# A minibinder interface on Toxin Res

A helical tyrosine, set among glycines, is the landmark of this site on Toxin Res from Yersinia enterocolitica serotype O:8 / biotype 1B. Nothing here is measured in the lab: the structures and all effects on binding are a model's predictions.

Target sequence: MMLYRIVMRRYLASTWTGYGAETYGGRWNHKGHAAIYLASSVSLAMLETLVHIQDSSTLSEFELFQIEIEDSNIMLLQPQDWPTNWRSDPAPATTMDIGTEWLESESSLGLLVPSTLVPTENNLLLNPRHKSFQTCLSSVQPLSFAFDPRLK

Starting binder sequence: MDELSLEEIEEKLRRVRDRFAGSDNPYYQEIVEEVEELLEAIENGEFSDEDREHALDMLAYFGYI

Structure prediction before any mutation:
């Protein structure tokens, strides 16, 4: 499966560490647990980045990466296991509990979770502590990318 | 980008605090406490280079820079 990550150019050094999620938490992980968030398409990665930007006066330079994760090493969070409040803003503890339990289990390299922006599409959590993590990094490729200036 | 003023940093930190202040999730309450400590350091004239790097890291993570 091909997955995508957009990062601010200033913070490229932490692209594949899970530092941000470990330091500040995310929708699917508690603070103190490293995780890397990937999108199932370039367009979904763009939407996730655009809605994350809180200051419309500053469009920072961004880099786009692709990575290949073996389908056999990906689990799906089944729709029947989605908490009722999974789309809440700010993120609820219920989704953080689920993703953190999966991270601690190390049962797969990736976990497919629904996107709050496009609920018919998935994002993927990547576990940097999983035994296959270093191997999957060999597939990382930068892609030529810039946001269209009309996307203010 | 590397030239954000202290006033710009303070304004953006206040926006982070205000965004999460009403959350019932204890992890966002920790973010608010951390932001309040940074804002207090600015107010007291005790905002170190380490505090600045921490603030910029947090602001980038939450999408304010």
């Amino acid at each position: 499966m091909m997955l995508y990550r957009i990062v601010m150019r200033r913070y490229l050094a932490s692209t594949w560490t899970g530092y941000g999620a470990e330091t500040y938490g995310g929708r699917w992980n508690h603070k103190g647990h490293a995780a890397i968030y990937l999108a199932s398409s370039v367009s979904l990665a763009m939407l996730e980045t655009l809605v994350h930007i809180q200051d419309s006066s500053t469009l920072s330079e961004f880099e786009l990466f692709q990575i290949e994760i073996e389908d056999s090493n990906i689990m799906l969070l089944q729709p029947q296991d989605w908490p009722t409040n999974w789309r809440s803003d700010p993120a609820p503890a219920t989704t953080m509990d689920i993703g953190t339990e999966w991270l601690e289990s190390e049962s797969s390299l990736g976990l497919l979770v629904p996107s709050t922006l496009v609920p018919t599409e998935n994002n993927l959590l990547l576990n940097p502590r999983h035994k296959s993590f270093q191997t999957c990094l060999s597939s990382v490729q930068p892609l030529s990318f810039a946001f269209d200036p009309r996307l203010k | 980008m590397d030239e954000l003023s202290l006033e710009e940093i303070e304004e953006k930190l206040r926006r982070v605090r205000d965004r999460f202040a009403g959350s019932d999730n204890p992890y966002y309450q920790e973010i608010v406490e951390e932001v309040e400590e940074l804002l207090e350091a600015i107010e007291n004239g005790e905002f170190s280079d380490e505090d600045r790097e921490h603030a910029l890291d947090m602001l980038a993570y939450f999408g304010y820079i």

That tyrosine is target Y24, and helix 3 of the 65-residue binder lies against it. Binder helices 1 and 2 and the loop between them reach target H30, K31, Q54, D55 and the stretch from P90 to M96. Each design is made from the best design so far, and its replacements carry forward only where stated.

## The loop after helix 1 and the chain ends

Design 1, N25->Y + Y27->G + Y28->T, scores below the starting binder. Originally, binder N25 hydrogen-bonds to the backbone of target A91, binder Y27 rests on target H30 and K31, and binder Y28 covers target P90, A91 and M96. The variant cannot be placed reliably, so its contacts are unknown. Removing the ring at position 28 is one plausible cost.

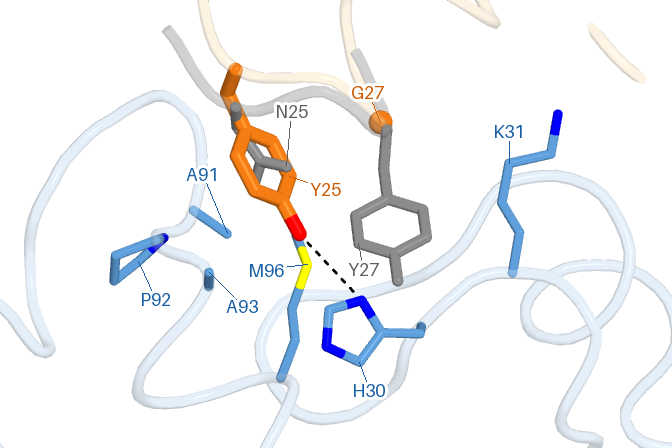
Binder N25->Y + Y27->G near target H30, K31, A91 and M96, with old side chains gray, new ones orange and target residues blue. Here and below, any dashes link polar atoms that lie close in one sampled model; the text goes by what most predictions agree on, which may be fewer bonds.

For design 2, M58->Y + Y64->Q, the predicted effect is negative. Binder M58 lies against target Y24 and hydrogen-bonds to it through the backbone, while binder Y64 leans on target Q54. No dependable pose emerges. A rigid ring at 58 may crowd the target tyrosine, or the ring at 64 may be missed.

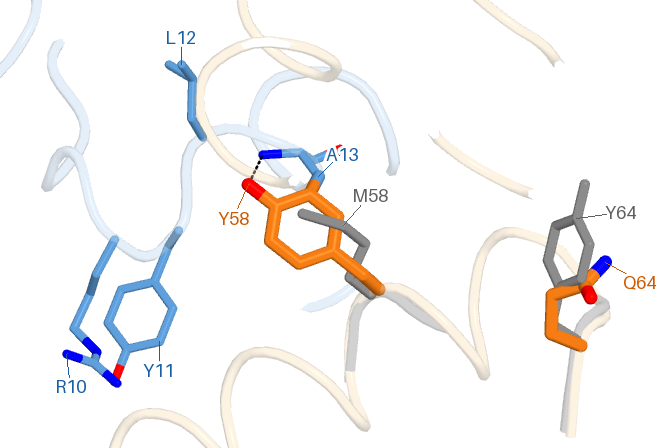
Binder M58->Y + Y64->Q with target R10 to A13, the old binder overlaid on the new pose.

Design 3, M1->D + G63->S, is predicted to destabilize the complex. Binder M1 starts out touching target S60, and the backbone of binder G63 hydrogen-bonds to target H52 and Q54. Glycine allows backbone angles that serine adopts less easily, which could matter here, but the new placement is too uncertain to tell.

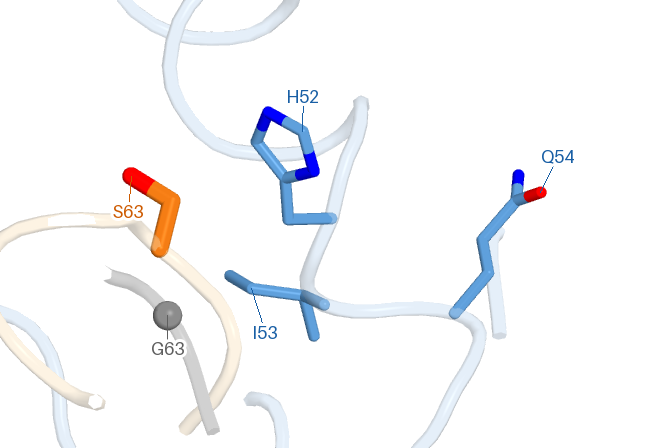
Binder G63->S beside target H52, I53 and Q54.

Design 4, N25->Y + Y27->G + L56->I, scores far above the start and becomes the best design so far. Binder Y25 hydrogen-bonds to target H30 and lies against H30, A93 and M96, a wider reach than asparagine has. The hydrogen bond to the target A91 backbone passes to binder Y28. Binder G27 only grazes target K31, and position 56 stays at the fringe of target R10 and Y11.

Design 1 shares the replacements at 25 and 27, which suggests that they pay off when binder Y28 is present. However, those designs also differ at 56.

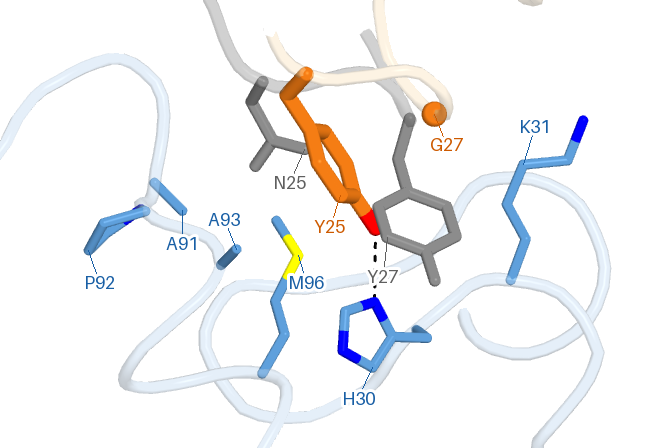
Binder N25->Y + Y27->G among target H30, K31, A91, A93 and M96.

## Around target P90, Y24 and Q54

The predicted effect of design 5, F20->N + Y28->Q + M58->L, is strongly negative. Binder F20 and Y28 both rest on target P90 beforehand, with binder M58 on target Y24; afterward the model settles on no trustworthy arrangement. Aromatic faces suit a proline ring, so exchanging both for polar amides is a likely cause.

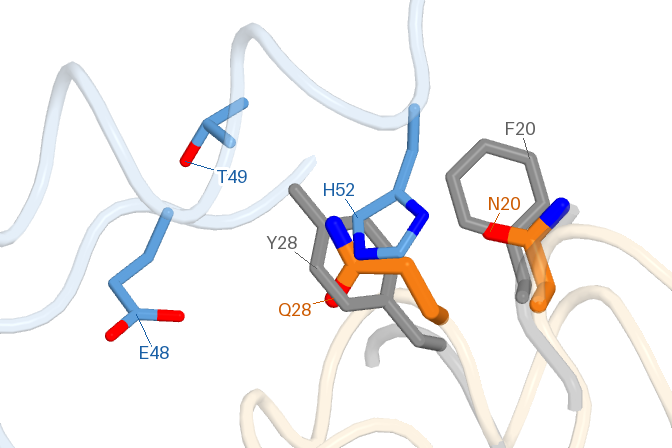
Binder F20->N + Y28->Q with target E48, T49 and H52, the old binder superimposed on the new pose.

Design 6, E10->A + M58->L, scores about level with the best design so far and is not kept. Binder position 10 has no lasting target contact in either form. Binder L58 preserves methionine's packing and backbone hydrogen bond with target Y24, though binder Y28 loses its packing against target A91. Leucine thus looks tolerated, which points to the other replacements in design 5.

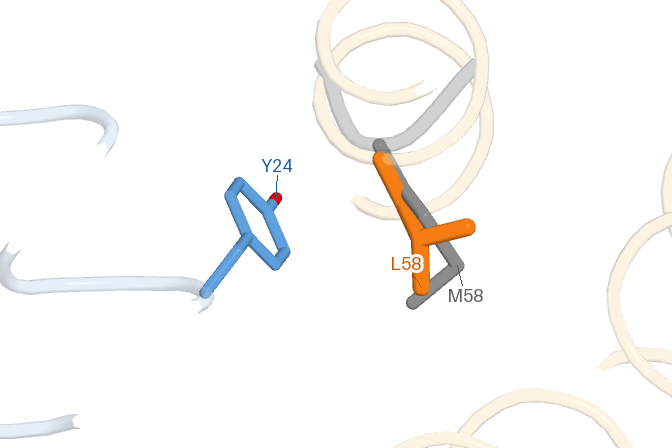
Binder M58->L next to target Y24.

With R19->T + G63->L, design 7 scores far below the best design so far. Binder R19 only brushes target Q54 and P90 at this stage, whereas binder G63 pairs backbone to backbone with target Q54 and D55. The new pose is unreliable. Together with design 3, this suggests that a side chain fits poorly at 63, although neither design isolates it.

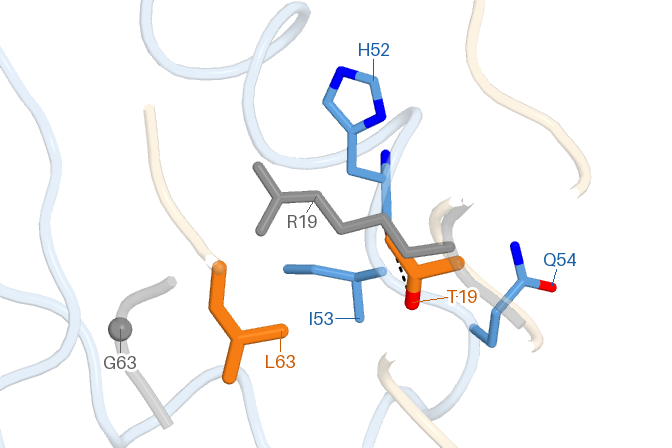
Binder R19->T + G63->L near target H52, I53 and Q54, the old binder overlaid on the new pose.

Design 8, Y25->T + Y61->L, is predicted to destabilize the complex greatly. It removes the binder Y25 ring from target H30, A93 and M96. It also removes binder Y61, which lies over target G20 and Y24 and hydrogen-bonds to the target G25 backbone. No credible pose results. Threonine is probably too short, and leucine offers neither a flat face nor a hydroxyl.

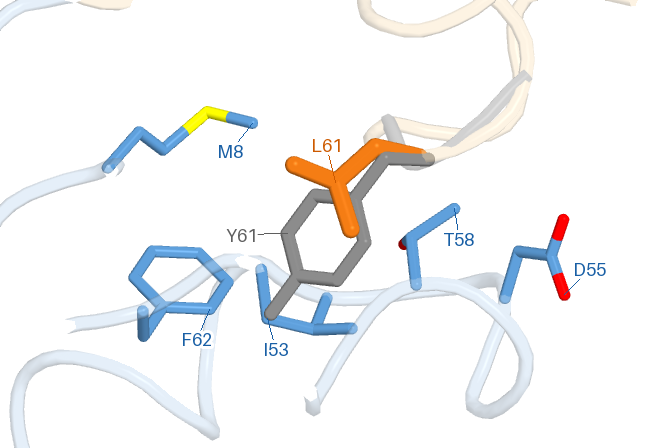
Binder Y61->L with target M8, I53, D55 and F62, the old binder laid over the new pose.

Design 9, R15->H + Y25->H + Y28->V, has a large negative predicted effect. Before the change, binder R15 forms a salt bridge with target D55 and hydrogen-bonds to the target Q54 backbone, while binder Y25 and Y28 both meet target M96. The variant's placement is unresolved. Smaller side chains may cover that patch poorly, and a mostly neutral histidine is a weak partner for aspartate.

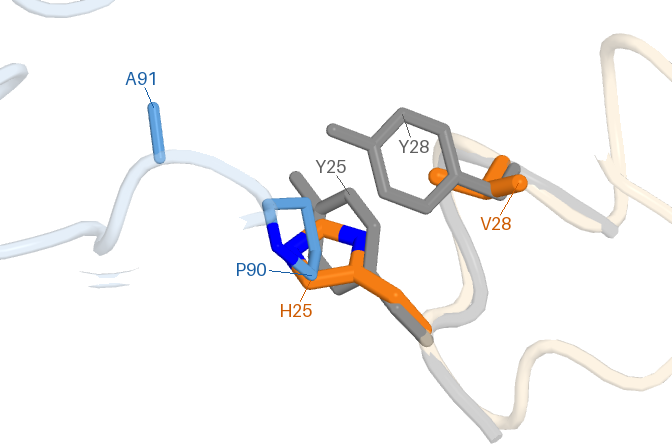
Binder Y25->H + Y28->V near target P90 and A91, the old binder superimposed on the new pose.

## Helix 3 and the patch at target M8 and Y11

Design 10, L39->I + A60->F, is predicted to stabilize the complex, and both replacements carry forward. Binder position 39 makes no steady target contact either way. Binder F60 meets target M8 and Y11 as alanine does, but offers much more nonpolar surface, making it the likelier contributor.

Elsewhere, binder M1 reaches target M8, and binder D2 and R19 gain salt bridges to target R10 and D89, respectively. Binder K12 and R15 lose theirs to target D55, so those bridges appear dispensable.

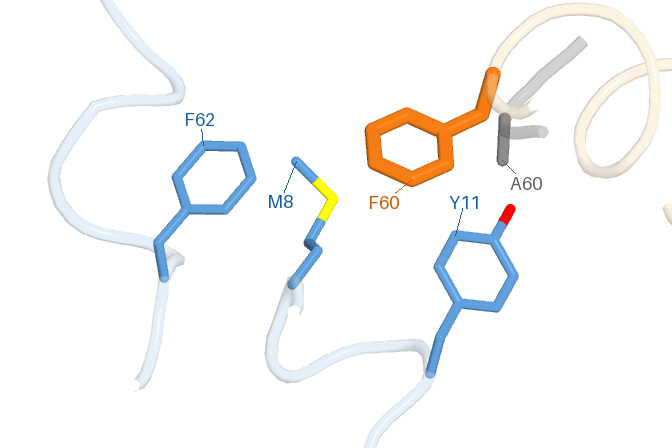
Binder A60->F beside target M8, Y11 and F62.

R19->N + F20->M + D57->I puts design 11 far below the best design so far. Binder N19 and M20 lose the contacts with target D89 and P90. Binder D57 hydrogen-bonds to target Y19 and Y24, whereas I57, with no polar side chain, merely rests against target Y19. The pose moves, and binder Y25 loses its hydrogen bond to target H30. Any of these losses could contribute.

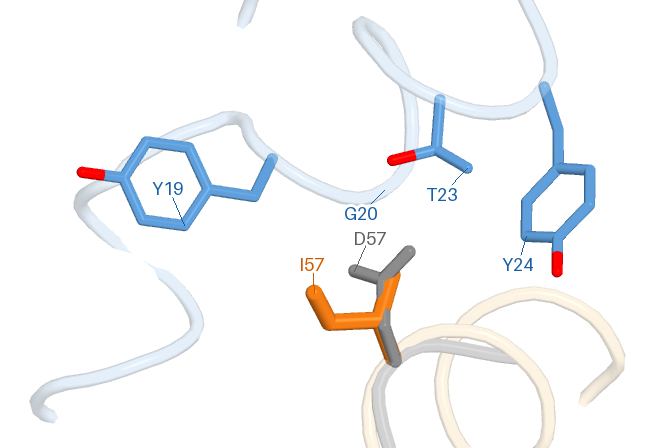
Binder D57->I with target Y19, G20, T23 and Y24, the old binder overlaid on the new pose.

In design 12, Y25->M + D57->I, the predicted effect is sharply negative. The replacements remove the side chains that hydrogen-bond to target H30, Y19 and Y24, and the binder can no longer be positioned with confidence. Nonpolar bulk seems a poor substitute at one or both positions.

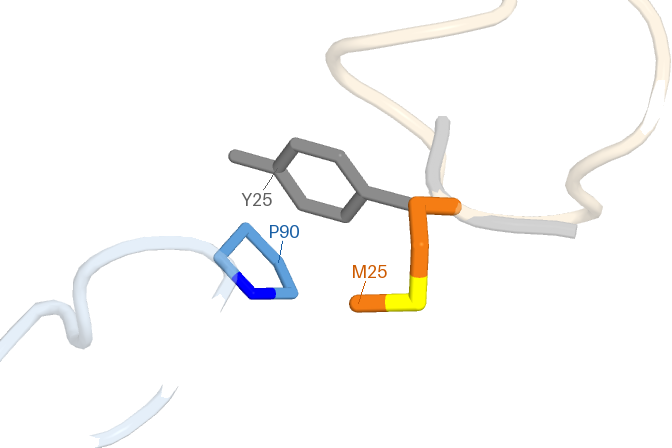
Binder Y25->M with target P90, the old binder laid over the new pose.

Design 13, A41->L + M58->L, scores above the best design so far and takes its place. Binder L41, like alanine, has no steady target contact, and binder L58 keeps methionine's contacts with target Y24. Target R10 gains packing from binder M1 and a salt bridge from binder D57. Since design 6 is neutral with the same leucine at 58, binder L41 may help by firming up the fold, but the contacts at the replaced positions do not explain the gain.

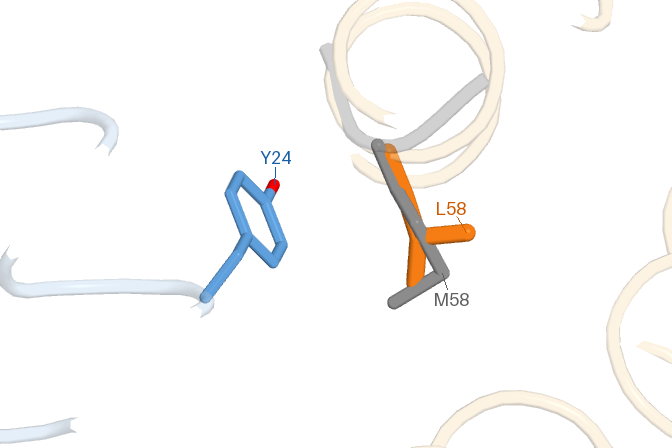
Binder M58->L alongside target Y24.

## The surfaces at target G25, R10 and D89

Design 14, M1->Y + Y61->F + I65->Q, is predicted to destabilize the complex severely. Binder F61 contacts target Y11, G20 and Y24, but lacks the hydroxyl for the bond to the target G25 backbone. Binder residue 1 leaves target M8 and R10 for H52, Q54 and D55, and binder Q65 engages target I53. As the pose changes, binder L58 loses its hydrogen bond to target Y24. The missing hydroxyl is a plausible cause, though the altered chain ends may share the blame.

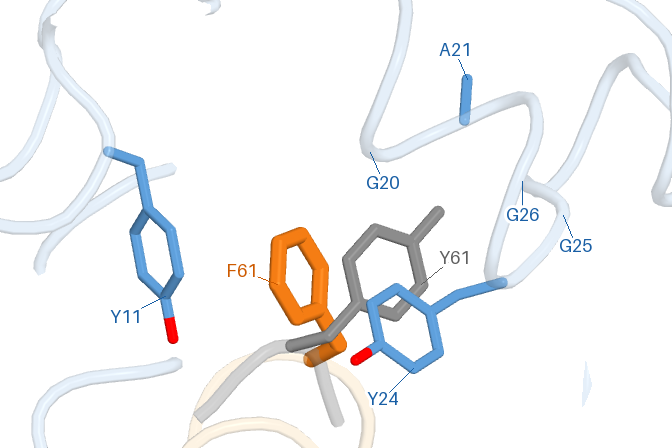
Binder Y61->F among target Y11, G20, Y24 and G25.

Design 15, D57->V + F60->M, scores far below the best design so far. Binder D57 now pairs with target R10 and hydrogen-bonds to target Y11, while valine only touches target Y19. Binder F60 spans target M8, Y11 and F62, of which methionine retains just Y11. The binder shifts, and its R19 parts from target D89. Lost charge pairing and reduced nonpolar coverage may both count.

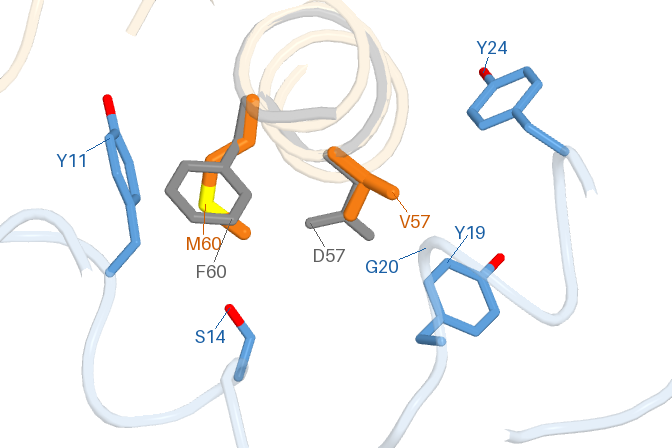
Binder D57->V + F60->M near target Y11, Y19 and Y24, the old binder superimposed on the new pose.

For design 16, R19->Y + I56->L, the predicted effect is strongly negative. Binder Y19 hydrogen-bonds to target D89 and lies against D89 and P90, but cannot form arginine's salt bridge. Binder position 56 remains marginal. Elsewhere, binder D57 loses its bridge to target R10, binder M1 leaves target M8 and R10, and binder D2 approaches the like-charged target E61. Poorer charge matching is a reasonable explanation, though an indirect role for 56 is possible.

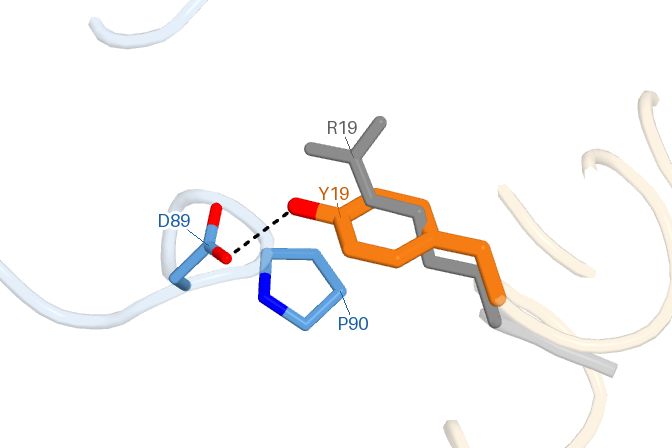
Binder R19->Y beside target D89 and P90.

## The whole interface

The best design overall is design 13, which scores far above the start and has a confidently predicted interface. It carries N25->Y + Y27->G + L39->I + A41->L + L56->I + M58->L + A60->F.

Final binder sequence: MDELSLEEIEEKLRRVRDRFAGSDYPGYQEIVEEVEELIELIENGEFSDEDREHAIDLLFYFGYI

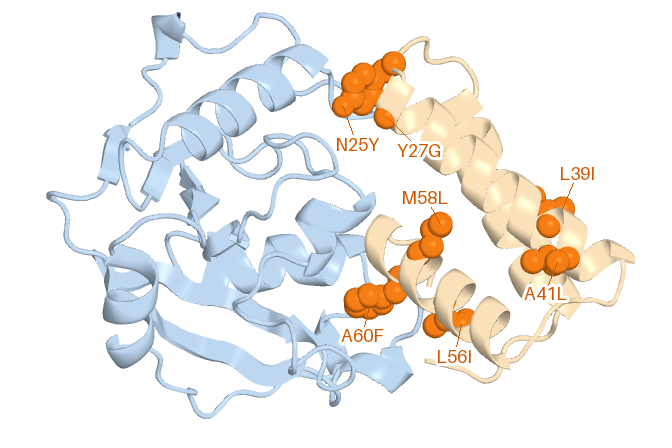
The final complex, with the target pale blue, the binder pale orange and side chains that differ from the start as orange spheres.

Because replacements always come in groups, the preference at each position is an inference. Around target H30 and P90 to M96, the predictions favor aromatic binder residues: F20 against the proline, and Y25 and Y28 for both packing and hydrogen bonds. On binder helix 3, they favor a large ring at 60 over target M8, Y11 and F62, and tyrosine at 61 to reach the target G25 backbone. Leucine or methionine at binder 58 suits target Y24.

The predictions also favor matched charges, with binder R19 facing target D89 and binder D57 facing target R10, and glycine at binder 63 beside target Q54. Binder E30 and F62 contact target K31 and Y24, respectively, but are never varied. The changes to avoid, on these predictions, are shrinking the rings at binder 20, 25, 28, 60 and 61, dropping the hydroxyl at 25 or 61, neutralizing 19 or 57, and adding a side chain at 63.